# Fitting a nanobody to a PRC-barrel domain

How can a binder cover exposed hydrocarbon while also satisfying the charges and backbone groups around it? That is the problem at this site on a PRC-barrel domain-containing protein from Streptomyces, where helix, strand and loop bring nonpolar, acidic and basic side chains together. Every structure here, and every gain, loss or lack of change, is a computational estimate rather than a measurement.

Target sequence: MFVDTADYVSAIKRRAIELNGTTVSVELSGGKTLVGTLAYVVATDAGGYQMYPDVCTVTVSSKAQTVRLDRVDAIGQG

Starting nanobody: EVQLVESGGGLVQPGRSLTLSCAASGFTFSIYAMGWYRQAPGKQRELVAAIFDTFPIYADSVKGRFTISRDNAKNSIYLQMNSLRPEDTALYYCARFAISRGWRPRVWGQGTQVTVSS

Here is the predicted structure of the unmutated complex.
């Protein structure tokens, strides 16, 4: 069984929503690890539709780093 | 180095139970999706069960009979296999997923053999 469609993308965004504002550990494709404060904010557009960004921010030692969610191999509470 | 080591396989009669274990080392276990695959002779390797954080998924053929669990303190996942059938005979592999690429297994253990036979 292969889970690589909307369910895959929804799972990582759902996890990011749950972890928003907390310290996370993130493993990126290519092996880089980030430990920092996650920011992932769902917005509502003018039509009332939820906007689920394709990037998040991980702040490491006061420096914010933009992270593409499609490059995240693993993410969890840090 | 990253390692996954399966154990608990064996020969059992139909209708019996087994528990498989997979001990992981060399990575931050708690943040990874993990799972079990199996490969029967002459067939392709297939997903049995996977778990991300606290959320399990199961192949239809094992729902209600198999239960995946994880213990982050022991860096381990488990597969409780109840009501075993001859068609469950396979080499069972522990896998670590890269969730960014559609839950693709990227790291494998060596496998543990489960044989269900009269």

Numbering is sequential along each chain and follows no antibody scheme. Initially, the binder's CDR1 lies against target strands, CDR2 meets a helix, and CDR3 spans both. Each candidate is made from the best design so far, the incumbent, and compared with it.

## CDR3 between helix and strand

What does A98S + W103F do to the starting nanobody? The pair is predicted to diminish binding. In the incumbent, binder Ala98 rests on target Asp73, and binder Trp103 covers target Val3 and Tyr8. The candidate adds a hydroxyl and shrinks a ring, but it cannot be placed reliably on the target, and neither replacement can be blamed alone.

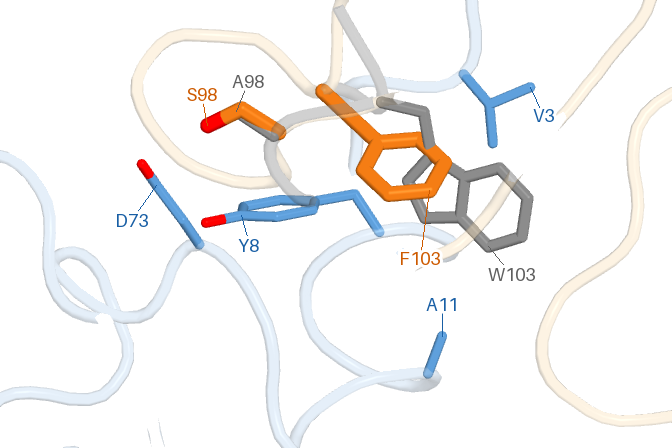
A98S + W103F laid onto the incumbent's pose, with old side chains gray, new ones orange, and target Val3, Tyr8, Ala11 and Asp73 blue. In every panel, a dashed line is a polar contact in that particular model; the description keeps to bonds found in a majority of the models.

How does R104G fare? Predicted affinity falls sharply. Binder Arg104 has no persistent target contact, and the candidate's placement is uncertain, so contacts do not explain the loss. Glycine may make the loop too flexible.

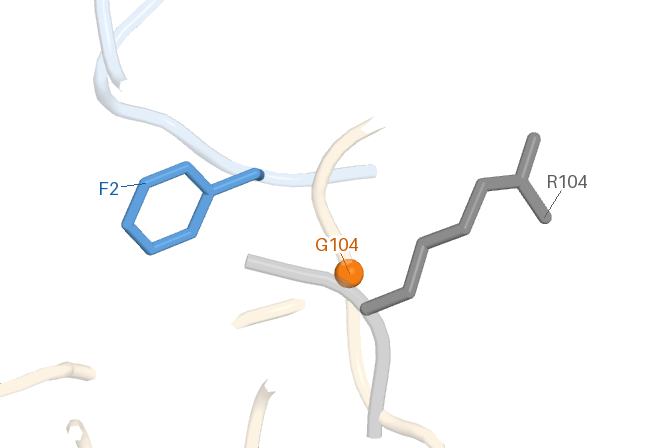
R104G near target Phe2.

What follows from A98K? Predicted binding is about the same, and the incumbent stays. Like alanine, the lysine lies against target Asp73, forming no salt bridge despite its opposite charge. The position appears to have room for a longer side chain.

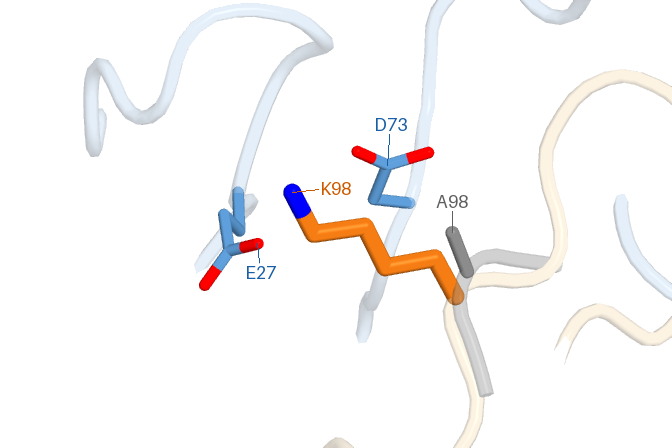
A98K with target Glu27 and Asp73.

## CDR2 at the helix

Does F52N change binding? Predicted affinity holds roughly level, and the replacement is not kept. Binder Phe52 leans on target Arg15, whereas asparagine meets target Phe2 in a shifted pose. Binder Ala50 and Ile57 also reach Phe2, perhaps offsetting losses that include the backbone hydrogen bond from binder Ile31 to target Ile75.

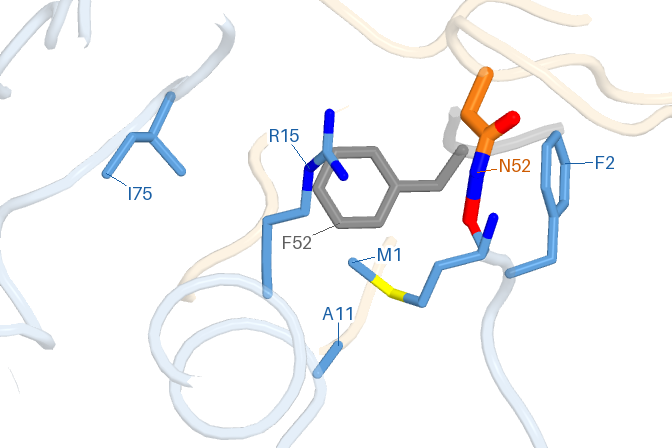
F52N with target Met1, Phe2, Ala11, Arg15 and Ile75.

What is the effect of D53Q? This candidate is predicted to bind more weakly. Binder Asp53 forms a salt bridge with target Arg15, although it also sits near the like charge of target Glu18. Neutral glutamine would remove both attraction and repulsion, but without a dependable pose the cause remains open.

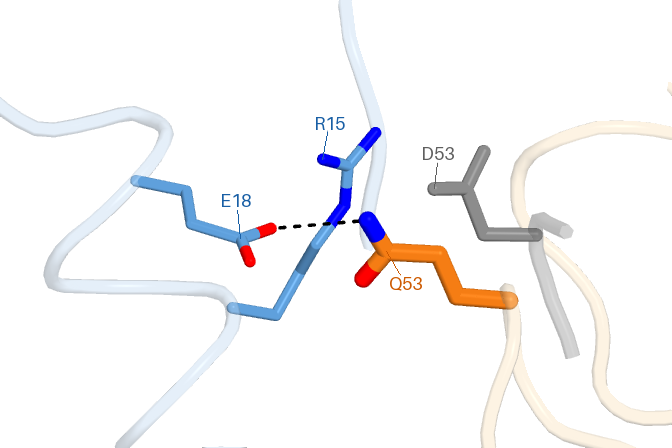
D53Q beside target Arg15 and Glu18.

## The strands under CDR1 and CDR3

How does T28N compare? It is predicted to boost binding and gives a new incumbent. Binder Thr28 has no lasting contact with the target, while asparagine just grazes target Ser25. A polar amide plausibly suits this rim, though so light a touch hardly explains the gain.

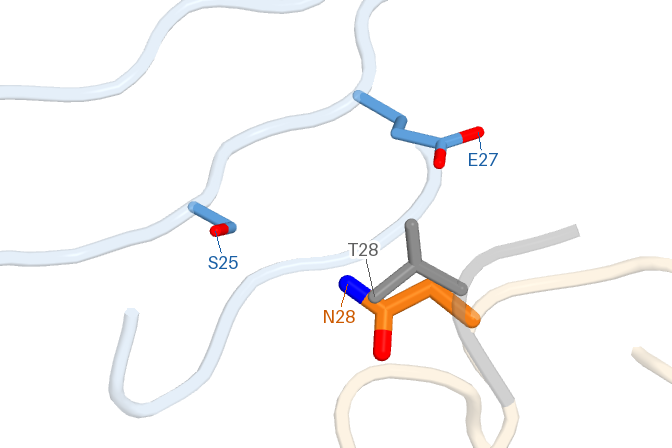
T28N near target Ser25 and Glu27.

With Asn28 in place, what does I99H do? It brings a large predicted loss. Binder Ile99 nestles among target Tyr8, Ile12, Asp73 and Ala74, pairing its backbone with that of Asp73. Histidine still hydrogen-bonds to Asp73 but lies against target Asp70, and neighboring binder Ser100 loses its backbone bond to target Val72. A polar ring seems poorly matched to this partly nonpolar recess.

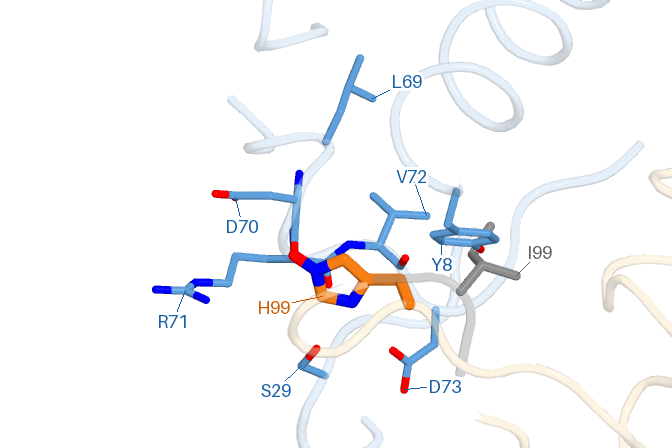
I99H with target Tyr8, Asp70, Val72 and Asp73.

What happens with Y32K? Predicted affinity falls. Binder Tyr32 hydrogen-bonds to target Glu27 and lies across both it and target Ala74. Lysine keeps the Ala74 contact and makes a salt bridge with Glu27, while binder Arg104 gains one with target Asp73. These charge pairs may fail to repay the cost of shedding water and losing the ring.

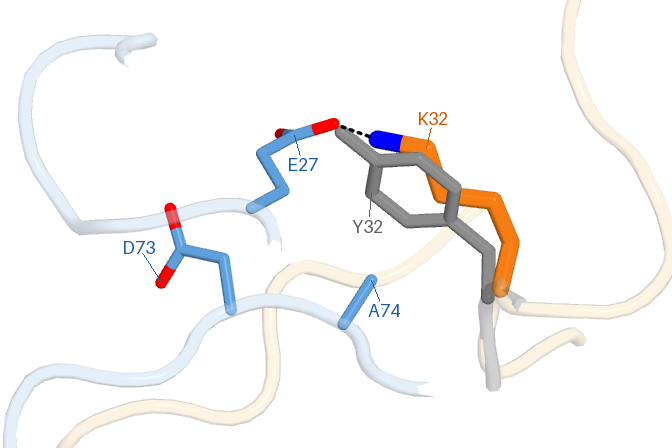
Y32K with target Glu27, Asp73 and Ala74.

Where does I31F leave the design? The replacement is computed to be unfavorable. Binder Ile31 covers target Ser25, Ala74, Ile75 and Gly76. Phenylalanine preserves the backbone bond to Ile75 but trades Ala74 for target Gln77, and binder Ile99 also loses Ala74. The compact, branched side chain probably fits these strands better.

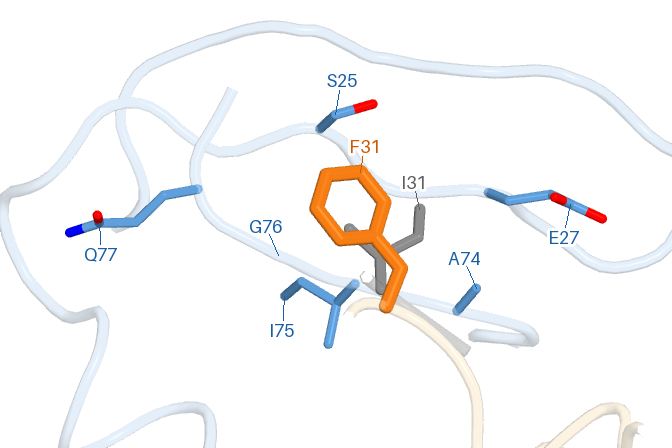
I31F among target Ser25, Ala74, Ile75, Gly76 and Gln77.

What about I99K? The candidate is predicted to bind far more weakly. No trustworthy pose emerges, so the lysine's contacts are unknown. Putting a charge where isoleucine meets target Tyr8 and Ile12 is likely to be costly, consistent with the histidine result.

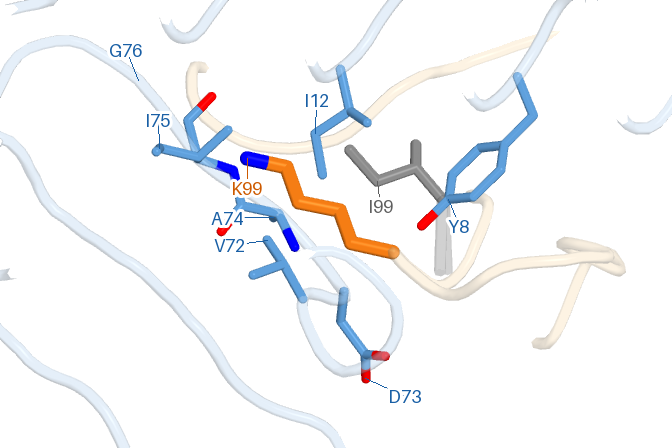
I99K laid onto the incumbent's pose, with target Tyr8, Ile12, Asp73 and Ala74.

## The charged face of the helix

How does D53Q behave in the binder carrying Asn28? Here the predicted loss is large. Glutamine still lies against target Arg15, but a hydrogen bond takes the place of the salt bridge, and binder Ile99 loses touch with target Ala74. A polar side chain held against this arginine may need a negative charge to pay its way.

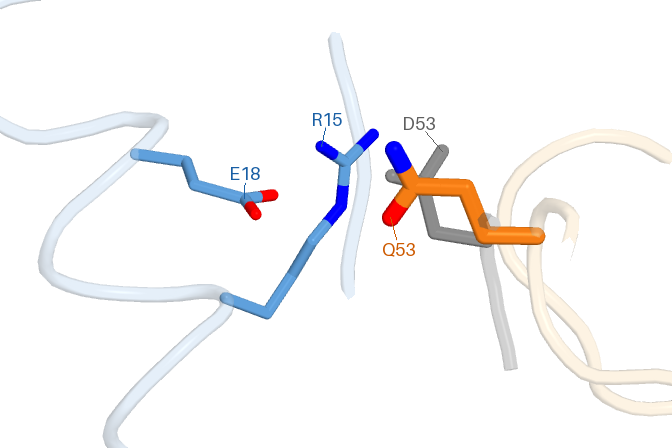
D53Q in the Asn28 binder, with target Arg15 and Glu18.

What comes of F55E? Predicted binding is essentially unchanged, so the incumbent remains. Binder Phe55 rests on target Ala11 and Arg14, whereas glutamate finds no steady partner despite the arginines on this helix. The pose shifts, and new contacts from binder Ala33 to target Phe2 and from binder Ile57 to target Met1 may compensate.

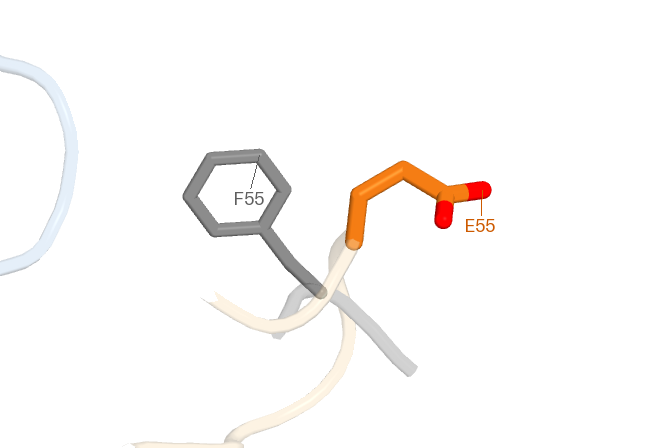
F55E with the old binder laid onto the new pose, where no target residue is close enough to be drawn.

## The strand edge around target Asp73

What does I99L bring? Predicted affinity rises, and Leu99 joins Asn28 in the incumbent. Leucine keeps the contact and backbone pairing with target Asp73, and binder Ser100 gains a backbone hydrogen bond to that residue. Yet isoleucine's contacts with target Tyr8, Ile12 and Ala74 are not retained, so the explanation is incomplete. Moving the side chain's branch point may help the loop settle along the strand.

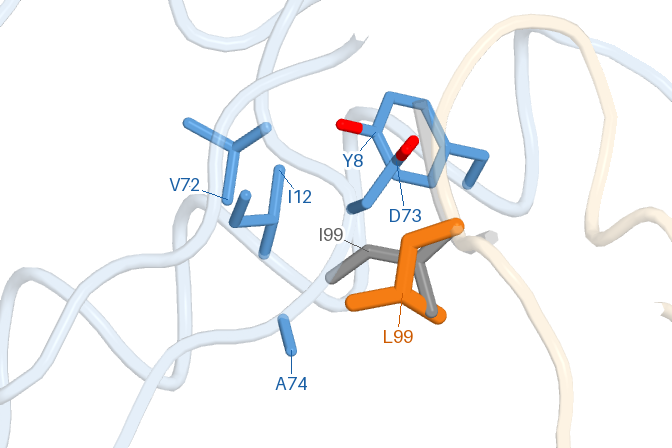
I99L with target Tyr8, Ile12, Val72, Asp73 and Ala74.

How does the design respond to L99Y + R104L? The combination is predicted to diminish binding greatly. Tyrosine keeps the backbone pairing with target Asp73 and reaches target Ala11, Ile12 and Ala74, while binder Leu104 lacks arginine's faint contact with Asp73. The pose shifts, separating binder Phe52 from target Arg15 and binder Phe55 from target Arg14. The bulky ring may displace the binder, but losing Arg104 could matter as much.

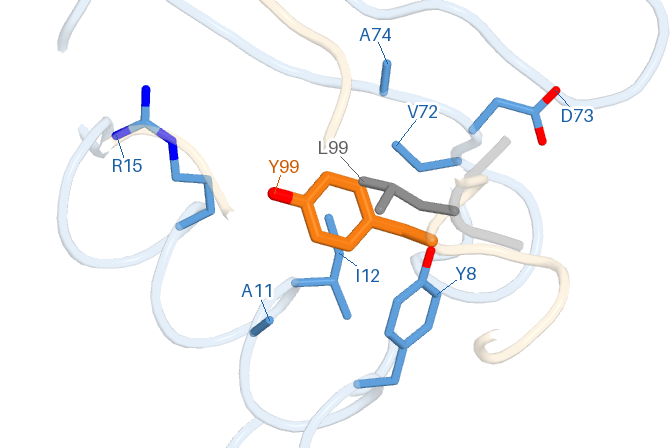
L99Y with target Tyr8, Ala11, Ile12, Asp73 and Ala74.

What results from Y32S + S100G? This candidate is predicted to bind more weakly. Binder Ser32 only brushes target Ala74 and lacks tyrosine's hydrogen bond to target Glu27. Binder Gly100 keeps the backbone bond to target Val72 but gives up serine's contacts with target Arg71 and Asp73. New salt bridges from binder Arg96 and Arg106 to the target's acids apparently fall short, and either replacement could be responsible.

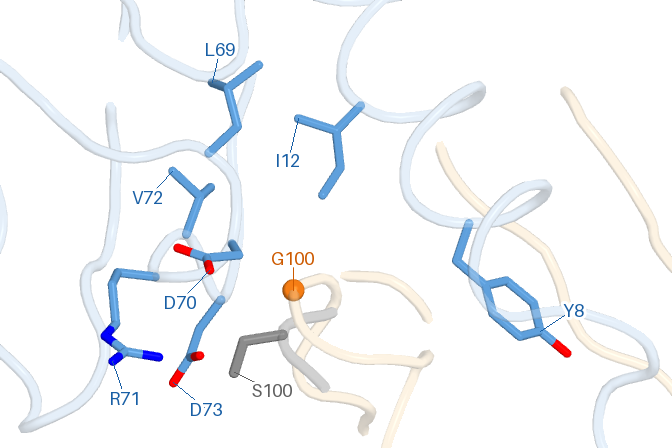
S100G with target Tyr8, Arg71, Val72 and Asp73.

## The helix and the target's N-terminal loop

What does D53G + I57F do? It yields a predicted gain, and both replacements enter the incumbent. Glycine gives up the salt bridge to target Arg15 but also removes the charge near target Glu18. Binder Phe57 skims target Phe2 and Ala11, whereas isoleucine met target Val3. Meanwhile, binder Phe52 gains target Ile12 and Ile75, and binder Phe55 gains Arg15. Unlike glutamine, glycine may leave room for these rings to settle, though neither replacement can be credited separately.

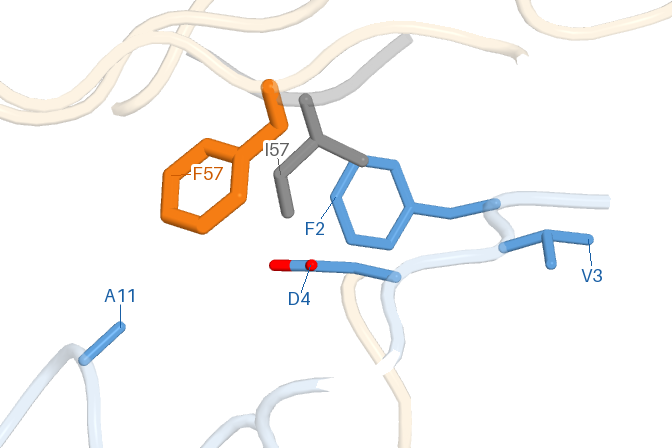
I57F with target Phe2, Val3, Asp4 and Ala11.

How does F52L fare in this setting? It is computed to be unfavorable. Leucine retains target Ala11 and Arg15 but misses target Ile12 and Ile75, which phenylalanine reaches, and binder Phe55 loses Arg15. The earlier asparagine was tolerated in a shifted pose, before those nonpolar contacts formed, so the ring's value seems to depend on its surroundings.

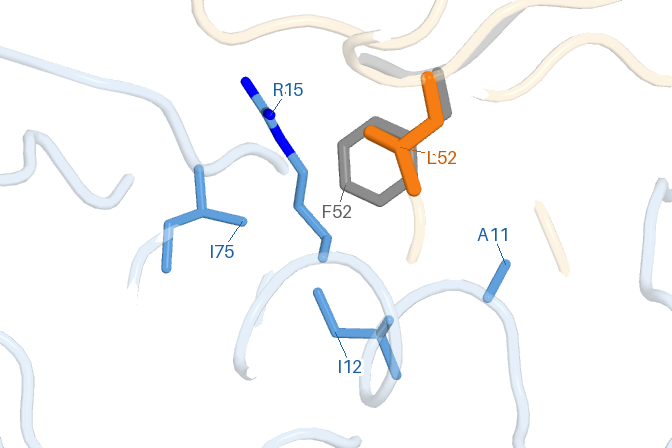
F52L with target Ala11, Ile12, Arg15 and Ile75.

What does A98S + W103F do to this incumbent? Predicted affinity falls steeply. Binder Ser98 hydrogen-bonds to target Asp73, where alanine simply rested, and binder Phe103 meets target Tyr8 as tryptophan did. Binder Leu99 even gains contact with Tyr8. The contacts do not account for the loss, although its direction matches the earlier result for this pair.

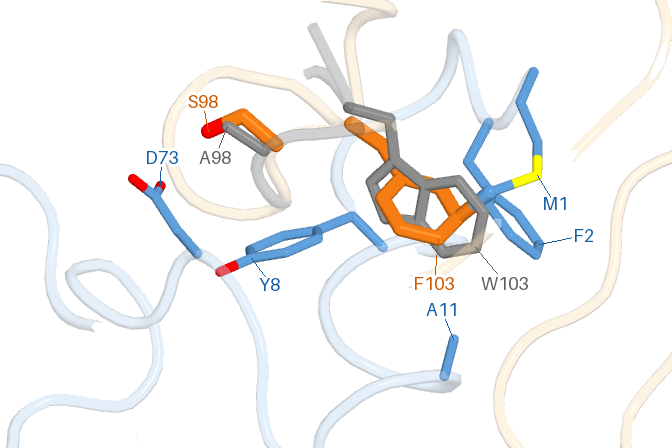
A98S + W103F with target Met1, Phe2, Tyr8, Ala11 and Asp73.

## The whole interface

The best design carries T28N + D53G + I57F + I99L and is predicted to bind far more tightly than the starting nanobody.

Final sequence: EVQLVESGGGLVQPGRSLTLSCAASGFNFSIYAMGWYRQAPGKQRELVAAIFGTFPFYADSVKGRFTISRDNAKNSIYLQMNSLRPEDTALYYCARFALSRGWRPRVWGQGTQVTVSS

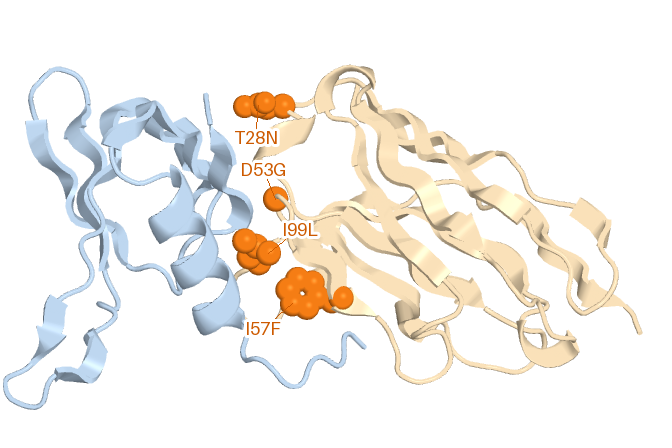
The final complex, with the target pale blue, the binder pale orange, and side chains that differ from the start as orange spheres.

Along the target's strands, the predictions favor backbone pairing supported by well-fitted side chains. Binder Ile31 pairs with target Ile75, and binder Leu99 and Ser100 pair with target Asp73 and Val72, respectively. Binder positions 31 and 99 do best with branched aliphatic residues, position 32 with a tyrosine that hydrogen-bonds to target Glu27, and position 28 with asparagine.

At the helix, the predictions favor aromatic cover. Binder Phe52 spans target Ala11, Ile12, Arg15 and the nearby strand's Ile75, while binder Phe55 lies over target Arg14, Arg15 and Glu18. Binder Trp103 meets target Tyr8, and the binder's framework Leu47 meets target Phe2. Binder Gly53 and Phe57 are supported only as a pair.

In the binder, the predictions discourage histidine or lysine at 99, phenylalanine at 31, lysine at 32, leucine at 52, glutamine at 53, and A98S + W103F together. They also favor keeping Arg104, however little it touches the target. An added salt bridge or hydrogen bond does not by itself ensure a predicted gain at this site, so each replacement is best judged by the fit of the whole interface.